The target was a glutaredoxin domain-containing protein from Ardenticatenales.

Target sequence: MNLFQRKRQRPFIYPTERRDIELVMYARTFGCWDQARAEAWLREHSIPYRVVDISREPGAAERLLHWVGYLSVPTFIIARPGEDEPIAPPEPLNGRRPRGLHRGTLITEPSNEQLLAFLLDHKLVAIADNELAV

Starting nanobody, numbered sequentially along the chain: QVQLVESGGGLVQAGGSLRLSCAASGSISSFYEIGWYRQAPGKQRELVAVILSNGSTVYADSVEGRSTISSDNAKNTVYLQLSSLKPEDTAVYYCNANRPSGPNPYEEEEYWGQGTQVTVSS

Here is the predicted structure of the unmutated complex.
Amino acid sequence: MNLFQRKRQRPFIYPTERRDIELVMYARTFGCWDQARAEAWLREHSIPYRVVDISREPGAAERLLHWVGYLSVPTFIIARPGEDEPIAPPEPLNGRRPRGLHRGTLITEPSNEQLLAFLLDHKLVAIADNELAV
Amino acid sequence: QVQLVESGGGLVQAGGSLRLSCAASGSISSFYEIGWYRQAPGKQRELVAVILSNGSTVYADSVEGRSTISSDNAKNTVYLQLSSLKPEDTAVYYCNANRPSGPNPYEEEEYWGQGTQVTVSS
């Protein structure tokens, strides 16, 4: 074992300068575990997002129900800045379960890895590989 | 622990009305979400109507305009009034309630009733 060899560090995730779209999180005021975990991850990586609280914003719960079939939070959408609807209709569920499913402009209750993949697809984040800094 | 008991189901003719009741064994004002789901044979359970923590109500498209959800906090009871009933409304209707589990914001208590059958004949 080479004890002096520096181990590869975790990839560095950072927000891009893209501002023609916005990450919007549909949430509850008193959130669940999935909501708390996703928010902690986004803040850890300084990823900007805007909250739509389904318990406070008129029409938000109805929109979420229409897209997902449940009031499942967190649900993330890709929207134009300041808009509360996706820039394009989410791909239909087609009998699939909504949890973790990448639907183009929408994802419901993602893991942090699924949320990362979603953000990468929309170029809202980028990854730098710290391995070269050894 | 809270128990939820549904009542008011039964057989009703198409075009008729029915009121479902969900009696809770504890205070319903502690729930951030309480309401009704239904499950028809061979289908996934679906939301029908809920009351949110701010008092607003949310309805599925399939019952919009034909249903009213309400609560009586003094009786710890939530009601679902269904009118203009259709055979497609045939399902087991379940009461569901969610609240925080103490001070931890990501721990929840979720409660389900055992369901009441609604059958709408043509």
């Amino acid at each position: 074992m080479n004890l002096f060899q520096r181990k590869r560090q975790r990839p560095f995730i950072y927000p891009t300068e893209r501002r023609d779209i916005e990450l919007v999180m549909y949430a509850r005021t008193f959130g669940c575990w999935d909501q708390a975990r996703a928010e902690a991850w986004l803040r850890e990586h300084s990823i900007p997002y805007r909250v739509v609280d389904i318990s406070r914003e008129p029409g938000a719960a109805e929109r979420l129900l229409h897209w997902v079939g449940y009031l499942s939070v967190p649900t993330f959408i890709i929207a134009r800045p300041g808009e509360d609807e996706p820039i394009a209709p989410p791909e239909p569920l087609n009998g699939r379960r909504p949890r973790g499913l990448h639907r183009g402009t929408l994802i419901t209750e993602p893991s942090n890895e699924q949320l990362l993949a979603f953000l990468l697809d929309h170029k809202l984040v980028a990854i730098a590989d710290n391995e070269l800094a050894v | 622990q809270v128990q939820l008991v549904e009542s008011g189901g039964g057989l009703v003719q198409a075009g008729g009305s029915l009121r479902l009741s969900c009696a809770a064994s504890g205070s319903i004002s502690s729930f951030y979400e309480i309401g009704w789901y239904r499950q028809a044979p061979g289908k996934q359970r679906e939301l029908v109507a809920v009351i949110l923590s701010n008092g607003s109500t949310v309805y599925a498209d399939s019952v919009e305009g034909r249903s009213t959800i309400s609560s009586d906090n003094a009786k710890n009871t939530v009601y679902l009034q269904l009118s203009s009933l259709k055979p497609e409304d045939t399902a087991v209707y379940y009461c569901n309630a969610n609240r925080p589990s103490g001070p931890n914001p990501y721990e929840e208590e979720e409660y389900w009733g055992q369901g009441t059958q609604v059958t709408v004949s043509s």

Structures and outcomes alike were computed rather than measured, so every effect on binding reflects a model's judgment of a predicted interface.

Trial 1 made three substitutions in the binder's CDR3: N104->G, E108->Y and E110->N. E108 had rested against the target's C32, while the other two had no steady contact. The variant ranked far lower than the starting design, which remained the template, the best design so far. It could not be placed on the target with confidence, and no single substitution could be blamed.

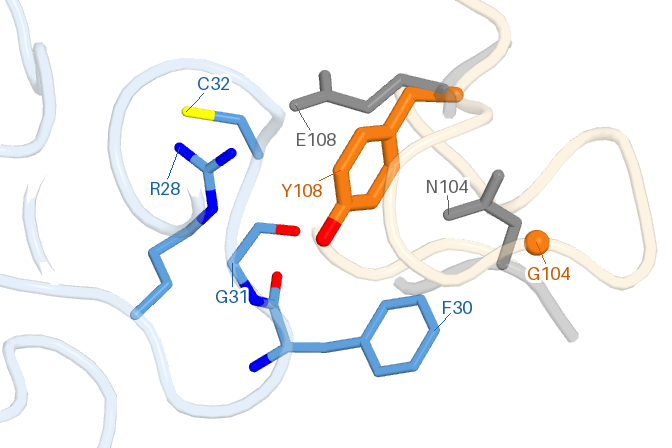
E108->Y and N104->G are overlaid on the template's pose near target R28, F30 and C32, with old side chains gray, new ones orange and target residues blue. These views use one predicted model apiece and draw its polar contacts as dashes; the discussion ignores those that don't recur across predictions.

Trial 2 combined S53->D and S56->K in CDR2 with N98->L in CDR3. S53 had grazed target S55, and the others had no lasting partner. Predicted affinity rose, and the variant became the template. D53 lay against target F30 and hydrogen-bonded to target S55, K56 formed a salt bridge with target E62, and L98 brushed target R28. The new polar pairings plausibly helped, although none of the three gains was isolated.

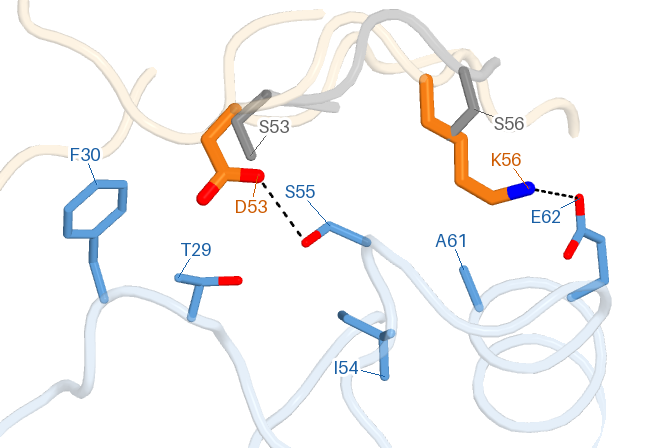
S56->K and S53->D are shown with target F30, S55 and E62.

Trial 3 tested L52->F in CDR2, where leucine had leaned on target S55. This ranked better and was carried forward. F52 reached target I54 as well as S55, binder V50 met target L71, and binder K56 hydrogen-bonded to the backbone of target I54 and E57, though binder N54 lost its packing against S55. The larger, flat ring probably filled the space better and settled the surrounding loop.

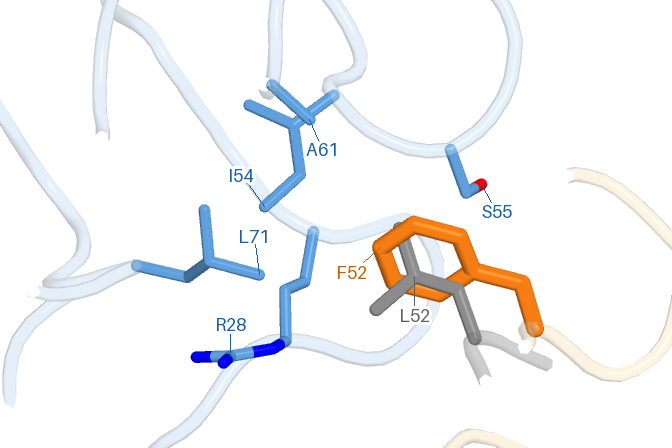
L52->F is shown beside target I54, S55, A61 and L71.

Trial 4 joined Y32->S in CDR1 to V50->T and F52->W in CDR2. On the target, Y32 had touched R28 and F30, V50 had touched L71, and F52 had touched I54 and S55. The design ranked far worse and was dropped. No reliable pose emerged. Removing a ring, putting a hydroxyl beside a leucine and enlarging another ring could each have disturbed the fit.

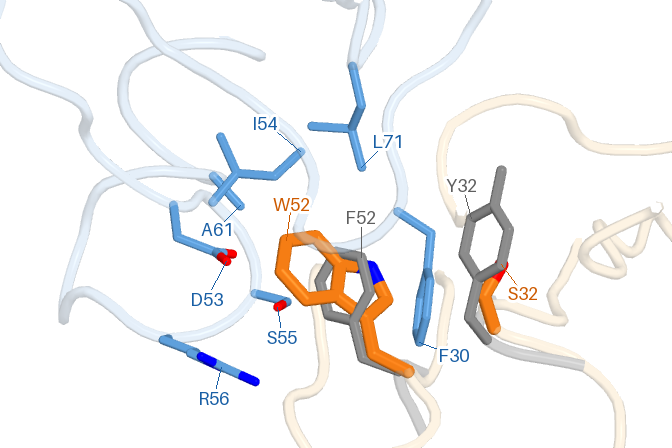
F52->W and Y32->S are overlaid on the template's pose near target F30, I54 and S55.

Trial 5 made V58->L in CDR2, replacing a valine that sat against target A61. Predicted affinity fell sharply, so valine stayed. L58 contacted target A61, E62, L65 and L71. Nearby, binder F52 traded target I54 for L71, and binder K56 lost its hydrogen bond to target I54 and its packing against S55. The longer side chain apparently gained its contacts by displacing its neighbors: touching more of the target did not mean fitting it better.

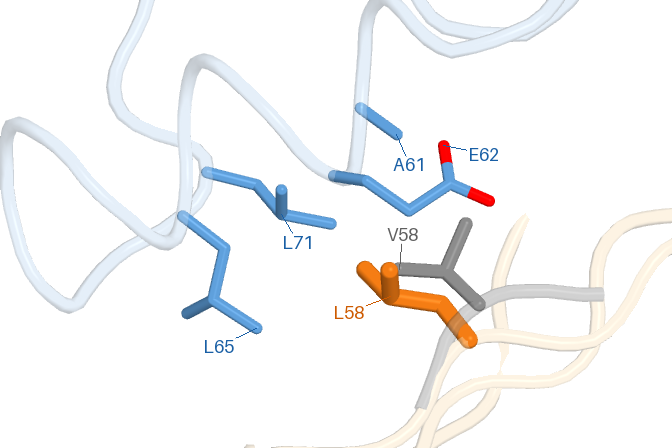
V58->L is shown among target A61, E62, L65 and L71.

Trial 6 introduced L98->F in CDR3, where leucine had only skimmed target R28. The variant ranked lower and was set aside. F98 found no steady partner, although binder E108 gained contact with target C32. The ring may have been awkward to accommodate, but the contacts offered no clear explanation.

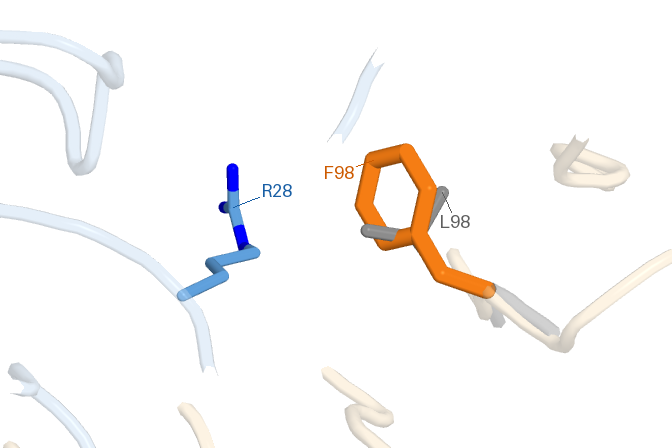
L98->F is shown with target R28.

Trial 7 tried K56->H in CDR2. The lysine had hydrogen-bonded to the backbone of target I54 and E57 and lain along S55. Predicted affinity was essentially unchanged, and the template kept lysine. H56 made only glancing contact with target I54, S55 and E62, while binder F52 gained target A61 and binder V58 gained target E62. That extra packing may have offset the lost hydrogen bonds.

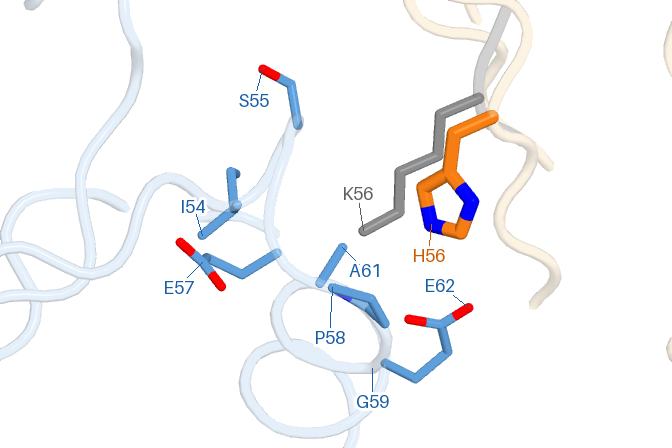
K56->H is shown near target I54, S55, E57 and E62.

Trial 8 made E107->Q at a CDR3 position with no steady target contact. It ranked higher and became the template. Q107 likewise had no partner, but binder F52 now met target A61 and binder V58 met target E62, while binder K56 stopped packing against target S55. Removing a negative charge from an acidic stretch of the loop may have helped indirectly.

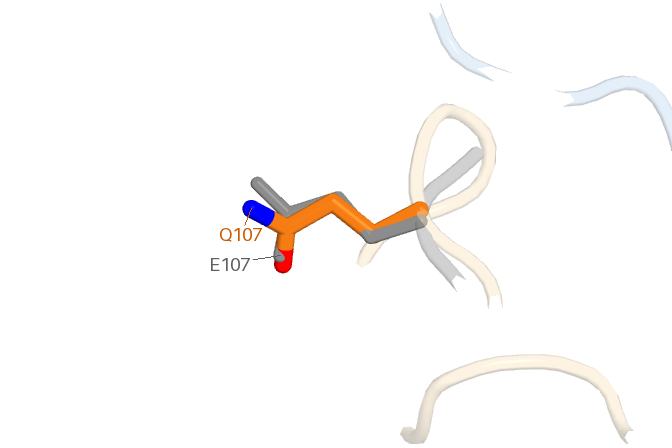
E107->Q is shown with no target residue close enough to draw.

Trial 9 tested Y106->F in CDR3, where tyrosine had rested on target A36. The two designs ranked about level, and tyrosine was retained. F106 kept the same contact, suggesting that the ring did the packing and the hydroxyl added little.

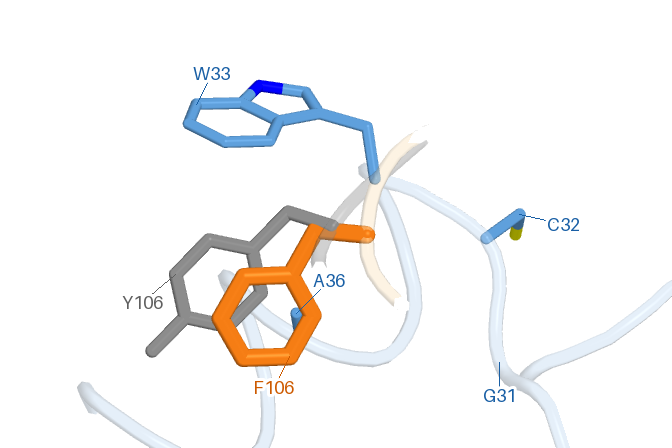
Y106->F is shown beside target C32, W33 and A36.

Trial 10 changed all three loops, with E33->Y, K56->H and P100->I. Binder E33 had formed a salt bridge with target R28, K56 had bonded to target E62 and the backbone of I54 and E57, and P100 had lain against target F30. The variant ranked much lower, leaving the template in place. Y33 had no steady partner, H56 made only faint contacts, and I100 still met F30. Elsewhere, new hydrogen bonds formed to target S55 and H66, but packing against target L71, I54 and A36 was lost. Since K56->H alone had been neutral on an earlier template, the lost R28 salt bridge and the loss of proline's rigidity were likelier causes, though neither was isolated.

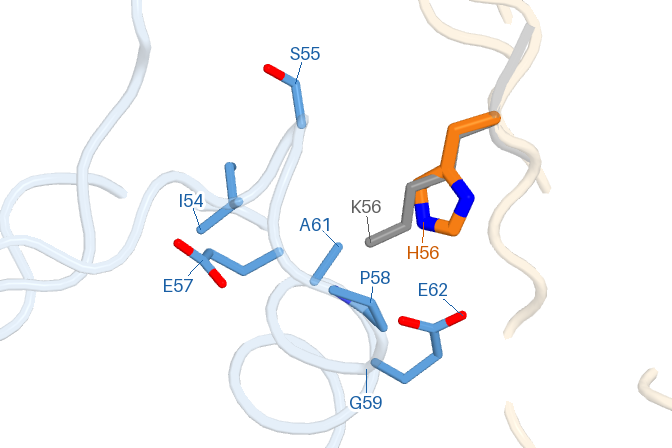
K56->H, one substitution of this trial, is shown with target I54, S55, E57 and E62.

Trial 11 combined F52->Y and Y59->F in CDR2 with Y106->F in CDR3. F52 had contacted target I54, S55 and A61, Y59 had grazed target L65, and Y106 had touched target A36. Predicted affinity fell steeply, and nothing was carried forward. The binder's placement was too uncertain for contacts to be read. Y106->F had been tolerated alone, so suspicion fell on the other two or on the combination. A hydroxyl at binder position 52 might have been costly to bury in a largely nonpolar spot.

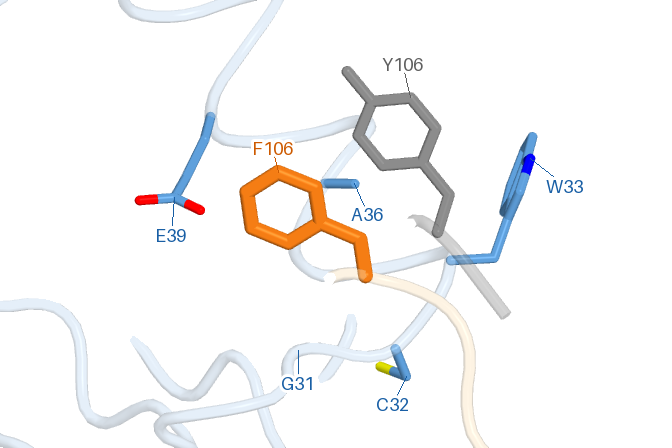
Y106->F is overlaid on the template's pose near target W33, A36 and E39.

Trial 12 made F52->L, returning to leucine where the ring had touched target I54, S55 and A61. This ranked worse, and phenylalanine stayed. L52 held only S55. Although a few contacts appeared elsewhere, binder V50 lost target L71 and binder K56 lost its hydrogen bonds to the target backbone. This mirrored trial 3 and strengthened the inference that the ring supported its neighbors' contacts.

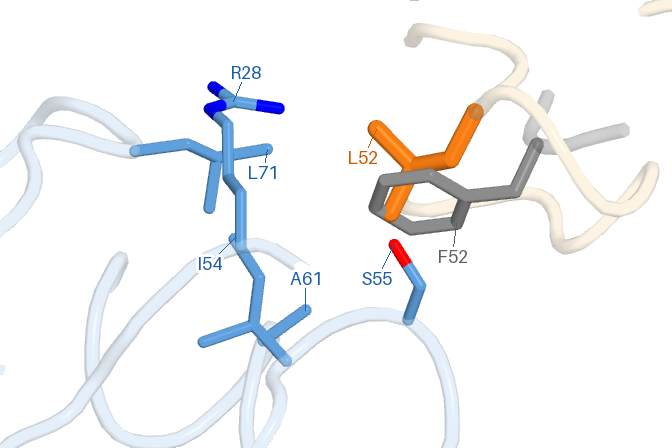
F52->L is shown with target I54, S55, A61 and L71.

Trial 13 introduced P103->L in CDR3, at a proline with no lasting target contact. Predicted affinity rose, making this the new template. L103 had no steady partner either, but binder E108 gained packing against target F30 and binder K56 regained it against target S55. Proline restricts the backbone, so replacing it perhaps let the loop settle more favorably.

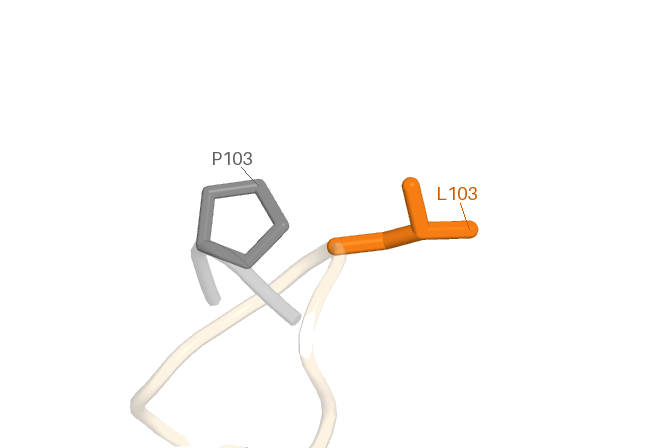
P103->L is shown with the old binder laid onto the new pose and no target residue near enough to draw.

Trial 14 tested N54->S in CDR2, where asparagine had hydrogen-bonded to the backbone of target S55. The variant ranked far lower and was discarded. The serine merely brushed S55, and both contacts gained in trial 13 disappeared. Serine can also donate a hydrogen bond, but it was probably too short to make this one.

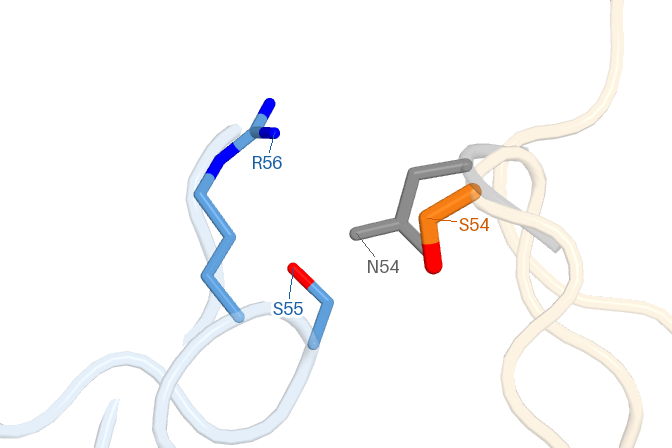
N54->S is shown beside target S55 and R56.

Trial 15 brought together E33->W, N54->S and Y106->W, one in each CDR. E33 had paired with target R28, N54 had bonded to the backbone of target S55, and Y106 had touched target A36 while sharing a backbone-to-backbone hydrogen bond with target W33. The design ranked much worse, and the template stood. The model found no dependable pose. N54->S had been damaging alone and might have sufficed, so the effect of the two bulky tryptophans remained unknown.

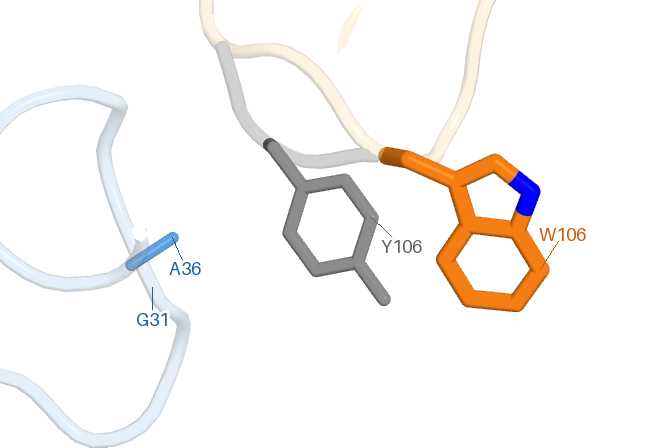
Y106->W is overlaid on the template's pose near target G31 and A36.

The best design overall came from trial 13 and ranked far better than the start. It carried L52->F, S53->D, S56->K, N98->L, P103->L and E107->Q.

Final sequence: QVQLVESGGGLVQAGGSLRLSCAASGSISSFYEIGWYRQAPGKQRELVAVIFDNGKTVYADSVEGRSTISSDNAKNTVYLQLSSLKPEDTAVYYCNALRPSGLNPYQEEEYWGQGTQVTVSS

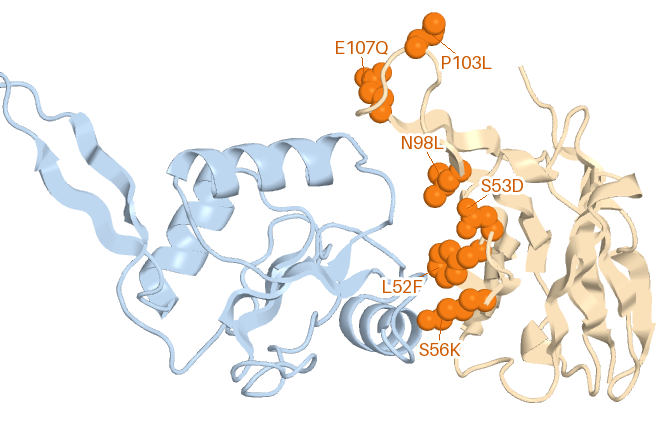
The whole final complex is shown with the target pale blue, the binder pale orange and the side chains that differ from the start as orange spheres.

The predictions favored a binder whose CDR2 fitted closely against the target's stretch from I54 to E62. The clearest preferences were phenylalanine over leucine at binder position 52, asparagine over serine at 54 to reach the backbone of target S55, and compact valine over leucine at 58. Lysine at 56 bonded to the target backbone and E62, although histidine ranked about as well.

A second patch set binder Y32, E33, P100 and E108 against target R28 through C32, with a ring at binder position 106, either tyrosine or phenylalanine, on target A36. The aromatic Y32, rigid P100 and acidic E33 and E108 seemed worth keeping, though they were changed only in combinations. Binder Y37, R45, L47 and V50 completed the interface around target L65, Y70 and L71. Away from direct contact, the predictions preferred leucine at binder position 103 and neutral glutamine at 107. They argued against extra bulk at 58 or 98, against smaller side chains at 52 or 54 and, less certainly, against tyrosine or tryptophan at 52 or giving up the salt bridge to target R28.